# Fitting a helical minibinder to Gll0865

How can a few helices cover a patch of greasy side chains without stranding the charges and backbone groups around it? That was the problem posed by this site on the Gll0865 protein from Gloeobacterales, where leucine, isoleucine and phenylalanine mix with glycine-containing turns and polar loops.

Target sequence: MRKVMVTLGALAALTVGAHPAFAETPTLSAILLGGNEVSSTGQANAGDQDGIGFIHVRIDPAKGQACYSLRVDNLGKPTVFHIHNAKAGVNGSVVVDLVPPDSADPGSINKCVPADPAVAEQILNQPLEFYVNFHTEEFPDGALRGQLFYRRF

Starting binder, 63 residues: MSDIIEKFLIEFLKELLEELLDRNYDDKETKEYFESQFENYAQNKDYEAIFQLLIQLYIEANQ

Predicted complex (target, then binder):
């Protein structure tokens, strides 16, 4: 019985290893919610509770570039928009500067920005170590947050 | 909302989450991330966040 359970676990690991990320440039996504924000004192659920956003990001280390498509809604005036390096629940440093939309009730923007090639490779290797963070005038410490993940994974 | 109805609703939404994750993600770390988000929202009774999470996961899975 234990051997069967271990074998099933190994099979699950094999299916994870069949991930198709290398067939084409994969899309990263984040689901941006206020409940994912962490205050400067480490408290969870620190963001805009009725705000929502999502983003698709394509990262190209060879060009040193990140291109993204953002949509947001139910937020106040946008101020700051970044990718940071930390796991969920932990605050980390800015690693990519993004350009926010002009408005967020609703708002959208598509843009390409510079991304350091080494950082770009790290994001592609370990996307859950990085989060997208969106600030508004009402929430200067952060309105929305979400970790990056591969679409379809 | 009554405690019994609320408990049933949370259990139903959790099963829906697990089906969405199992169909569309093989990576254990990614599934655990979304499961942790759900649990946080459920403990805070944040049903709007739960529905937004499920809707966005459904949209991502079908693109």

All structures and outcomes here are model predictions, not experimental measurements. Each candidate was made from the best design so far, the incumbent, and compared with it. Mutations always refer to the binder. The starting design had no reliable placement on the target.

## 1. D26E+Y41L+L53P+L57V

This candidate changed loop residue D26, Y41 in helix 2, and L53 and L57 in helix 3, none with assignable contacts. For predicted binding, the combination was harmful. It also lacked a dependable pose. Proline disrupts helices, but no single mutation could be blamed.

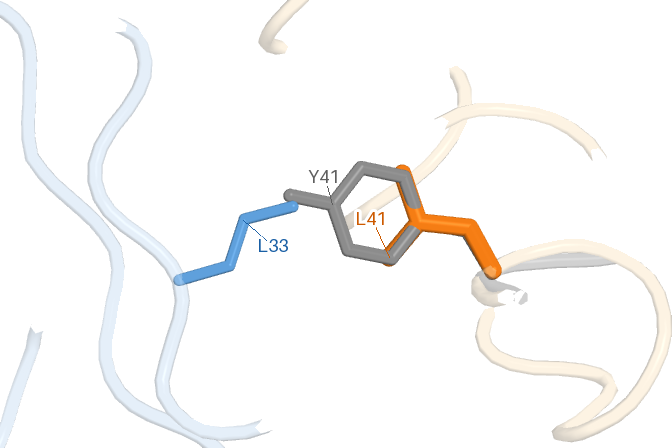
Y41L near target L33, with the old binder overlaid on the new pose; in close-ups the old side chain is gray, the new one orange and target residues blue. In every panel, a dashed line is a polar contact in that particular model; the description keeps to bonds found in a majority of the models.

## 2. Y33E

Y33, an aromatic in helix 2 with no established partners, became a glutamate. We'd expect this variant to bind more weakly than the incumbent. With neither design placed reliably, contacts offered no explanation.

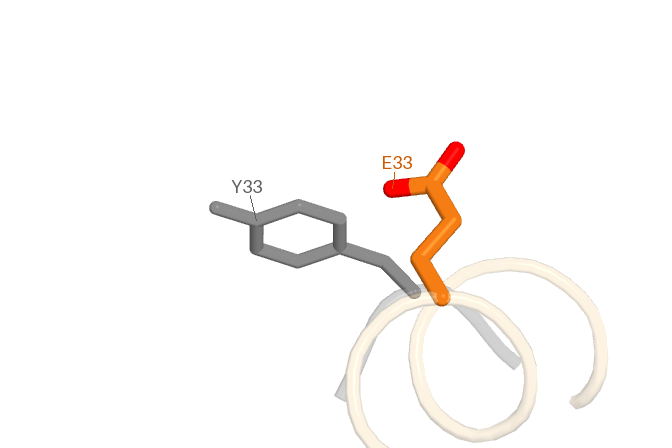
Y33E, with the old binder overlaid on the new pose and no target residue close enough to draw.

## 3. D27A+K28Y+F34Q+Y41W

Loop residue D27 changed along with K28, F34 and Y41 of helix 2, whose partners were likewise unknown. The prediction: a worse binder. Its placement stayed uncertain, and the starting design remained the incumbent.

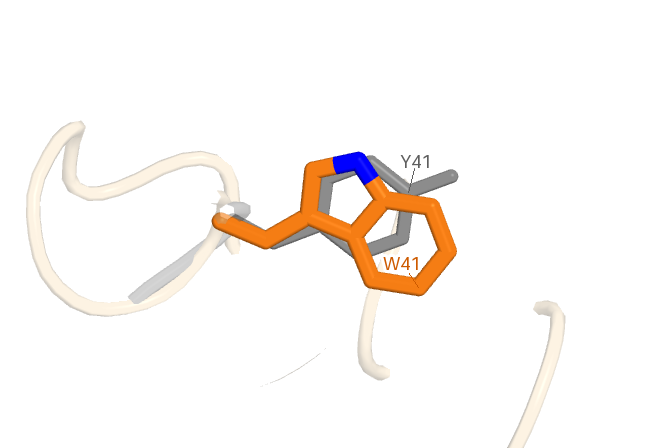
Y41W, with the old binder overlaid on the new pose and no target residue within drawing range.

## 4. A49Q

A49 in helix 3, also without known contacts, became a longer, polar glutamine. From what the model said, this likely enhanced binding, and the candidate became the incumbent.

A defined pose emerged. Binder Q49 rested against target G35 and hydrogen-bonded to the backbone of target G35 and Q49. Glycine leaves backbone accessible, and the amide probably supplied an anchor that alanine could not.

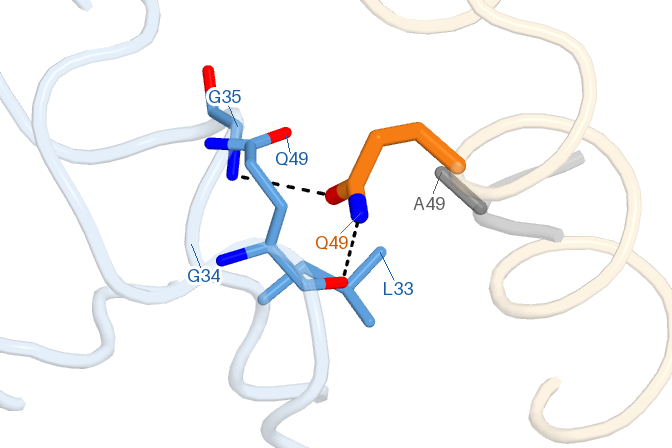
A49Q with target L33, G34, G35 and Q49.

## 5. E48K

E48 in helix 3 sat close to another negative charge, target D50. Reversing its charge was beneficial for predicted binding, and E48K was carried forward. The lysine formed a salt bridge with D50. The gain could have come from that attraction or simply from ending the repulsion.

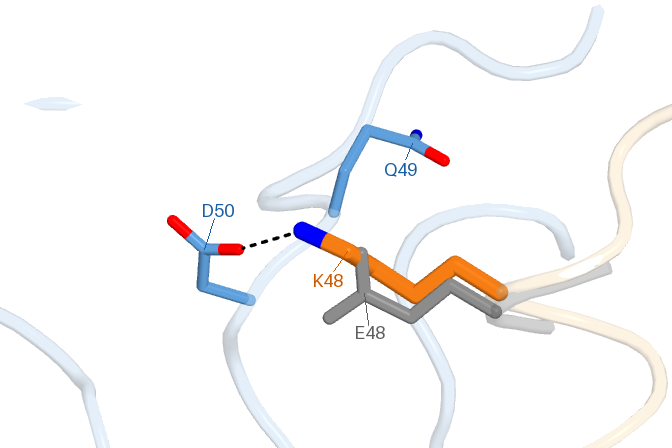
E48K with target Q49 and D50.

## 6. Q52E

Q52 in helix 3 lay against target L33 and I52. With glutamate there, we'd expect weaker binding than the incumbent's.

E52 kept I52 but lost L33. Elsewhere, binder E60 left target F54, while binder Q56 picked it up and binder N40 hydrogen-bonded to target N45. A negative charge was probably costly beside hydrophobic side chains and near the target's D50.

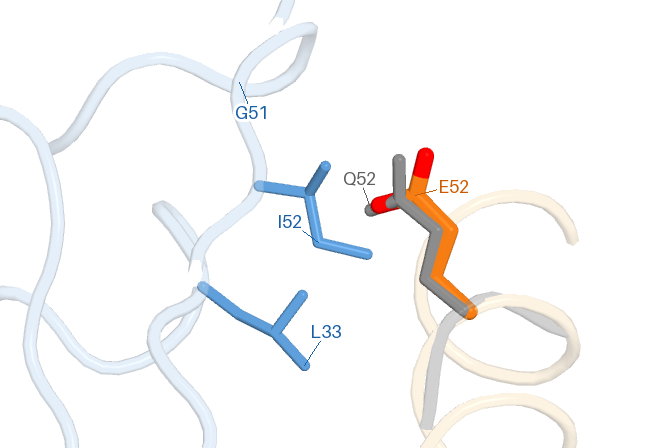
Q52E with target L33, G51 and I52, the old binder overlaid on the new pose.

## 7. Y33W+Q52E+E60M+Q63M

Binder Y33 nestled against target A88, L128 and Q147, hydrogen-bonding to the Q147 backbone, while Q52 touched target L33 and I52. E60, in helix 3, hydrogen-bonded to target S29 and H56, leaned on F54 and paired with R151. Terminal Q63 grazed target R71 and R151.

The forecast: a far worse binder, with no trustworthy pose. Q52E alone had cost less, so removing the tyrosine hydroxyl or E60's polar network may have added to the damage.

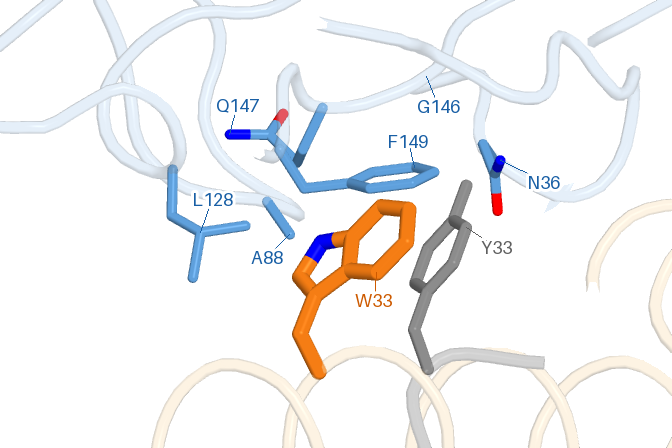
Y33W with target N36, A88, L128, G146, Q147 and F149.

## 8. Q49S

Binder Q49, which bonded to the backbone of target G35 and Q49, was shortened to serine. According to the model, this likely diminished binding.

S49 merely brushed target L33, and binder Q37 lost its packing against target N36. Serine can hydrogen-bond, but it was apparently too short to reach the backbone here.

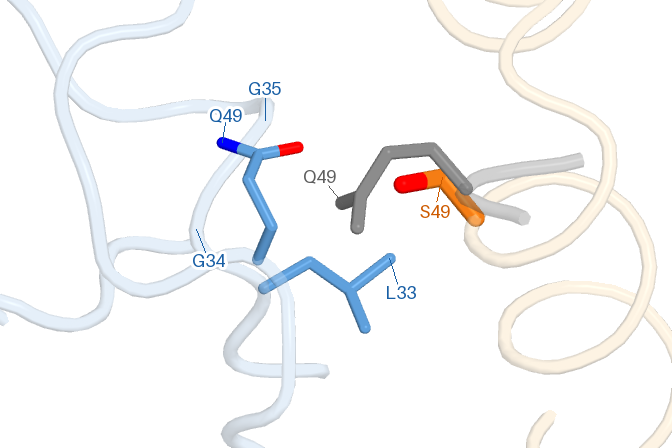
Q49S with target L33, G34, G35 and Q49.

## 9. A61G

A61, near the end of helix 3, had no persistent target contact. For predicted binding, removing its methyl group was inconsequential, and the incumbent stayed. Glycine found no partner either. Neighboring E60 lost its hydrogen bond to target S29, which suggested that this bond alone was dispensable.

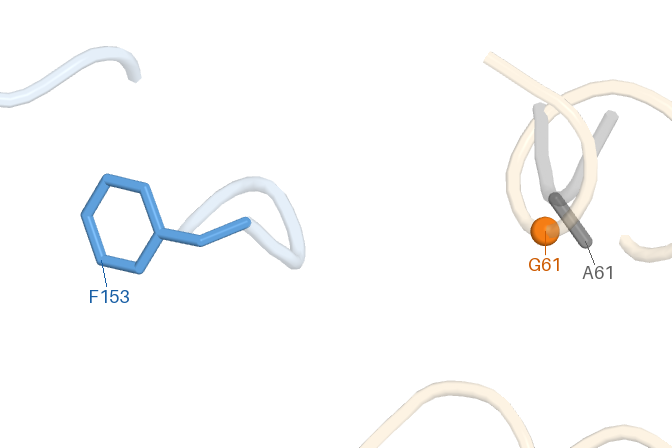
A61G with target F153.

## 10. K48I

Binder K48, the salt-bridge partner of target D50, became an uncharged isoleucine. We'd expect binding on par with the incumbent's, and lysine was retained.

I48 only skimmed target Q49. Since the salt bridge could go at little apparent cost, the earlier benefit of E48K probably came mostly from removing the glutamate.

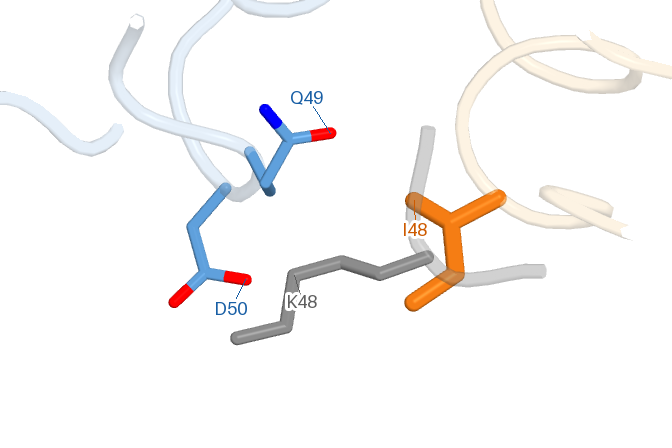
K48I with target Q49 and D50.

## 11. Y33T

Threonine replaced binder Y33, whose ring lay against target A88, L128 and Q147 and which bonded to the Q147 backbone. The computed verdict: a far worse binder.

The pose could no longer be assigned. Threonine has a hydroxyl but neither the ring nor the reach. Together with the setbacks involving glutamate and tryptophan, this suggested that the spot suited tyrosine's particular shape and chemistry.

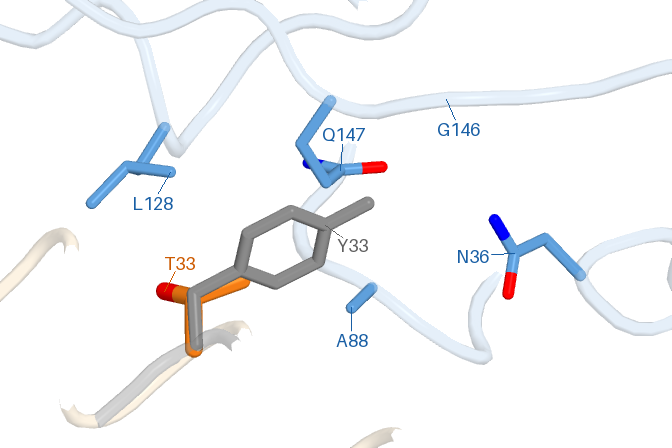
Y33T overlaid on the earlier design's pose, with target N36, A88, L128, G146 and Q147.

## 12. L57F

L57 in helix 3 packed against target I31. Going by the model, enlarging it to phenylalanine likely weakened binding.

F57 still touched I31, and binder Y25 gained contact with target R152, so the contacts did not explain the drop. The rigid ring may have fitted less comfortably than leucine.

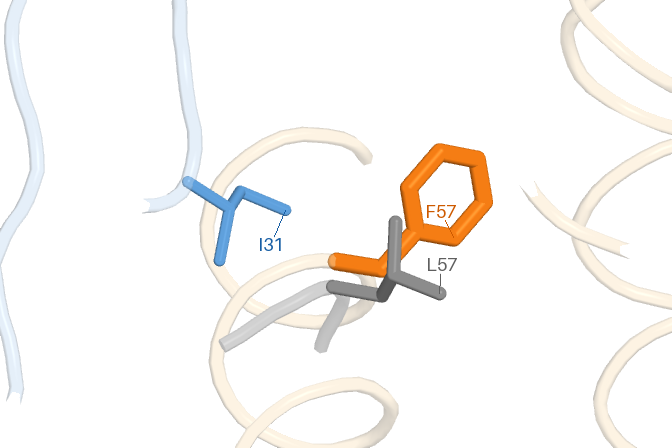
L57F with target I31.

## 13. T30W

T30 in helix 2 rested on target F149. Swapping in tryptophan was harmful to predicted binding.

W30 reached target L128 and Y150 as well as F149, and binder N40 gained hydrogen bonds to target N45 and the G35 backbone. However, binder F34 lost target I31, and binder Q49 lost its bond to the backbone of target Q49. The bulky ring may have shifted the binder off more valuable contacts.

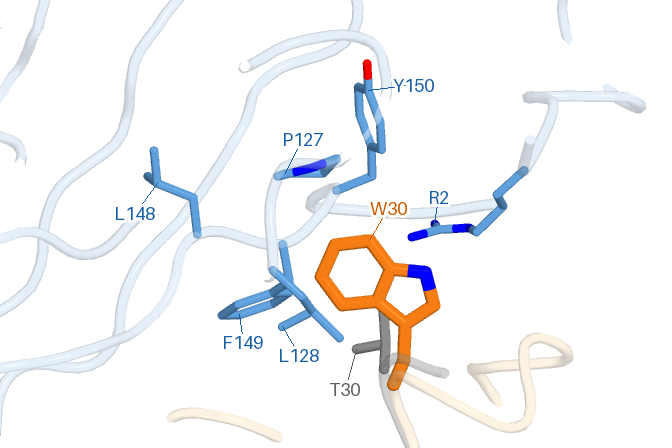
T30W with target R2, P127, L128, L148, F149 and Y150.

## 14. Q56G

Q56 in helix 3 pressed against target I31, and glycine removed its side chain entirely. For this variant, we'd expect much stronger binding, and it became the incumbent.

G56 only lightly touched target I31, I52 and F54, but the surrounding interface rearranged. Binder L53 took up target L33 as Y41 and Q52 released it. Binder Q52 hydrogen-bonded to the target's G51 backbone, and binder D46 to target N45, while binder Q37 lost packing on target N36. Glycine usually destabilizes helices, but here it probably let helix 3 settle closer to the hydrophobic strands.

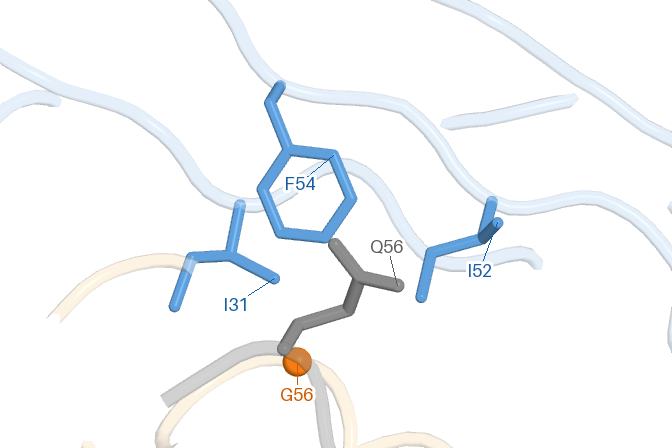
Q56G with target I31, I52 and F54.

## 15. F34L+Y41H+K48R+E60R

Binder F34 covered target I31 and F149, while Y41 lay on target G35 and hydrogen-bonded to N36. K48 touched target Q49 and paired with D50. E60 bonded to target S29 and H56 and contacted I31 and F54.

The prediction: a much worse binder, without a credible pose. Lost aromatic packing at position 34 and a positive charge near target R151 were plausible causes, but neither was tested alone.

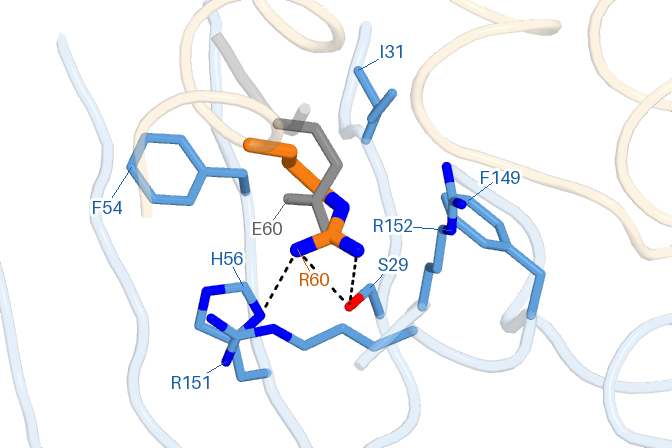
E60R with target S29, I31, F54, H56, F149, R151 and R152.

## 16. N24Y+D27S+Y41F+I59V

N24 in helix 1 grazed target R152, and loop residue D27 had no lasting partner. Binder Y41 contacted target G35 and N36, and I59 in helix 3 packed on target F54. From what the model said, the set likely enhanced binding, and all four mutations were kept.

Y24, S27 and V59 had the same contacts, or lack of them, as their predecessors. F41 stayed on G35 without the N36 hydrogen bond, while binder Q37 regained packing on N36. These small changes did not reveal which mutation helped.

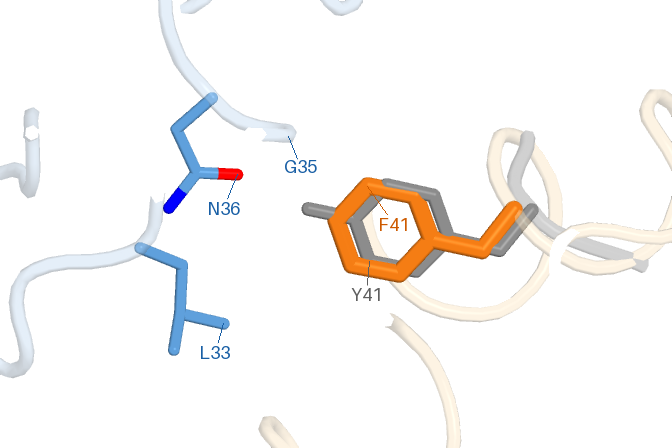
Y41F with target L33, G35 and N36.

## 17. F34R+F41Y+Q49E+G56L

Binder F34 covered target I31 and F149, F41 lay on target G35, and Q49 bonded to target G35 and Q49. G56 sat just over target I31, I52 and F54. For predicted binding, replacing all four was severely harmful, and no reliable pose remained.

Arginine put charge on a hydrophobic patch, glutamate lacked glutamine's hydrogen-bond donor, and leucine refilled the space at position 56. Any of these could have contributed.

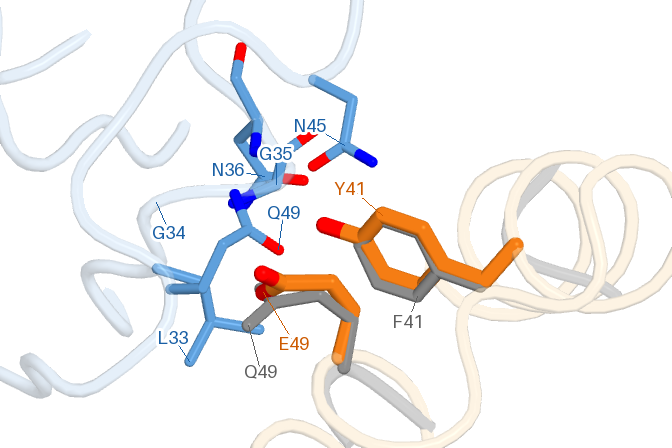
Q49E and F41Y overlaid on the earlier design's pose, with target L33, G34, G35, N36, N45 and Q49.

## What this target wants

The best design was candidate 16, carrying N24Y+D27S+Y41F+E48K+A49Q+Q56G+I59V. It had a confidently modelled interface and was predicted to bind far better than the start.

Final sequence: MSDIIEKFLIEFLKELLEELLDRYYDSKETKEYFESQFENFAQNKDYKQIFQLLIGLYVEANQ

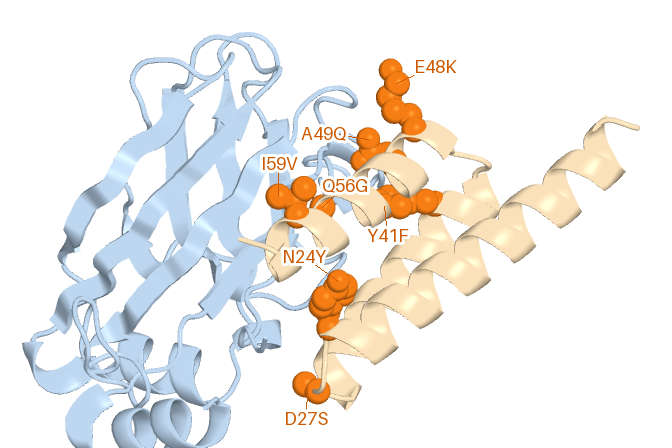
The final complex, with the target pale blue, the binder pale orange and side chains that differ from the start as orange spheres.

The predictions favored an interface carried by helices 2 and 3. The clearest preferences were tyrosine at binder position 33 against target A88, L128 and Q147, glutamine at 49 to reach the backbone around target G35, and glycine at 56 facing the hydrophobic strands. At 48, lysine and isoleucine served about equally, so avoiding an acid beside target D50 seemed to matter most.

Around these, binder F34, L53, L57 and V59 covered the target's I31, L33, F54 and F149, and binder F41 lay on G35. Binder E60 and D26 paired with target R151 and R152, respectively. Apart from L57, these residues were never changed alone, so their individual importance was less certain.

The predictions argued against negative charge at binder positions 48 and 52, short side chains at 33 and 49, and large rings at 30 and 57. They favored a close fit, even where that meant removing a side chain.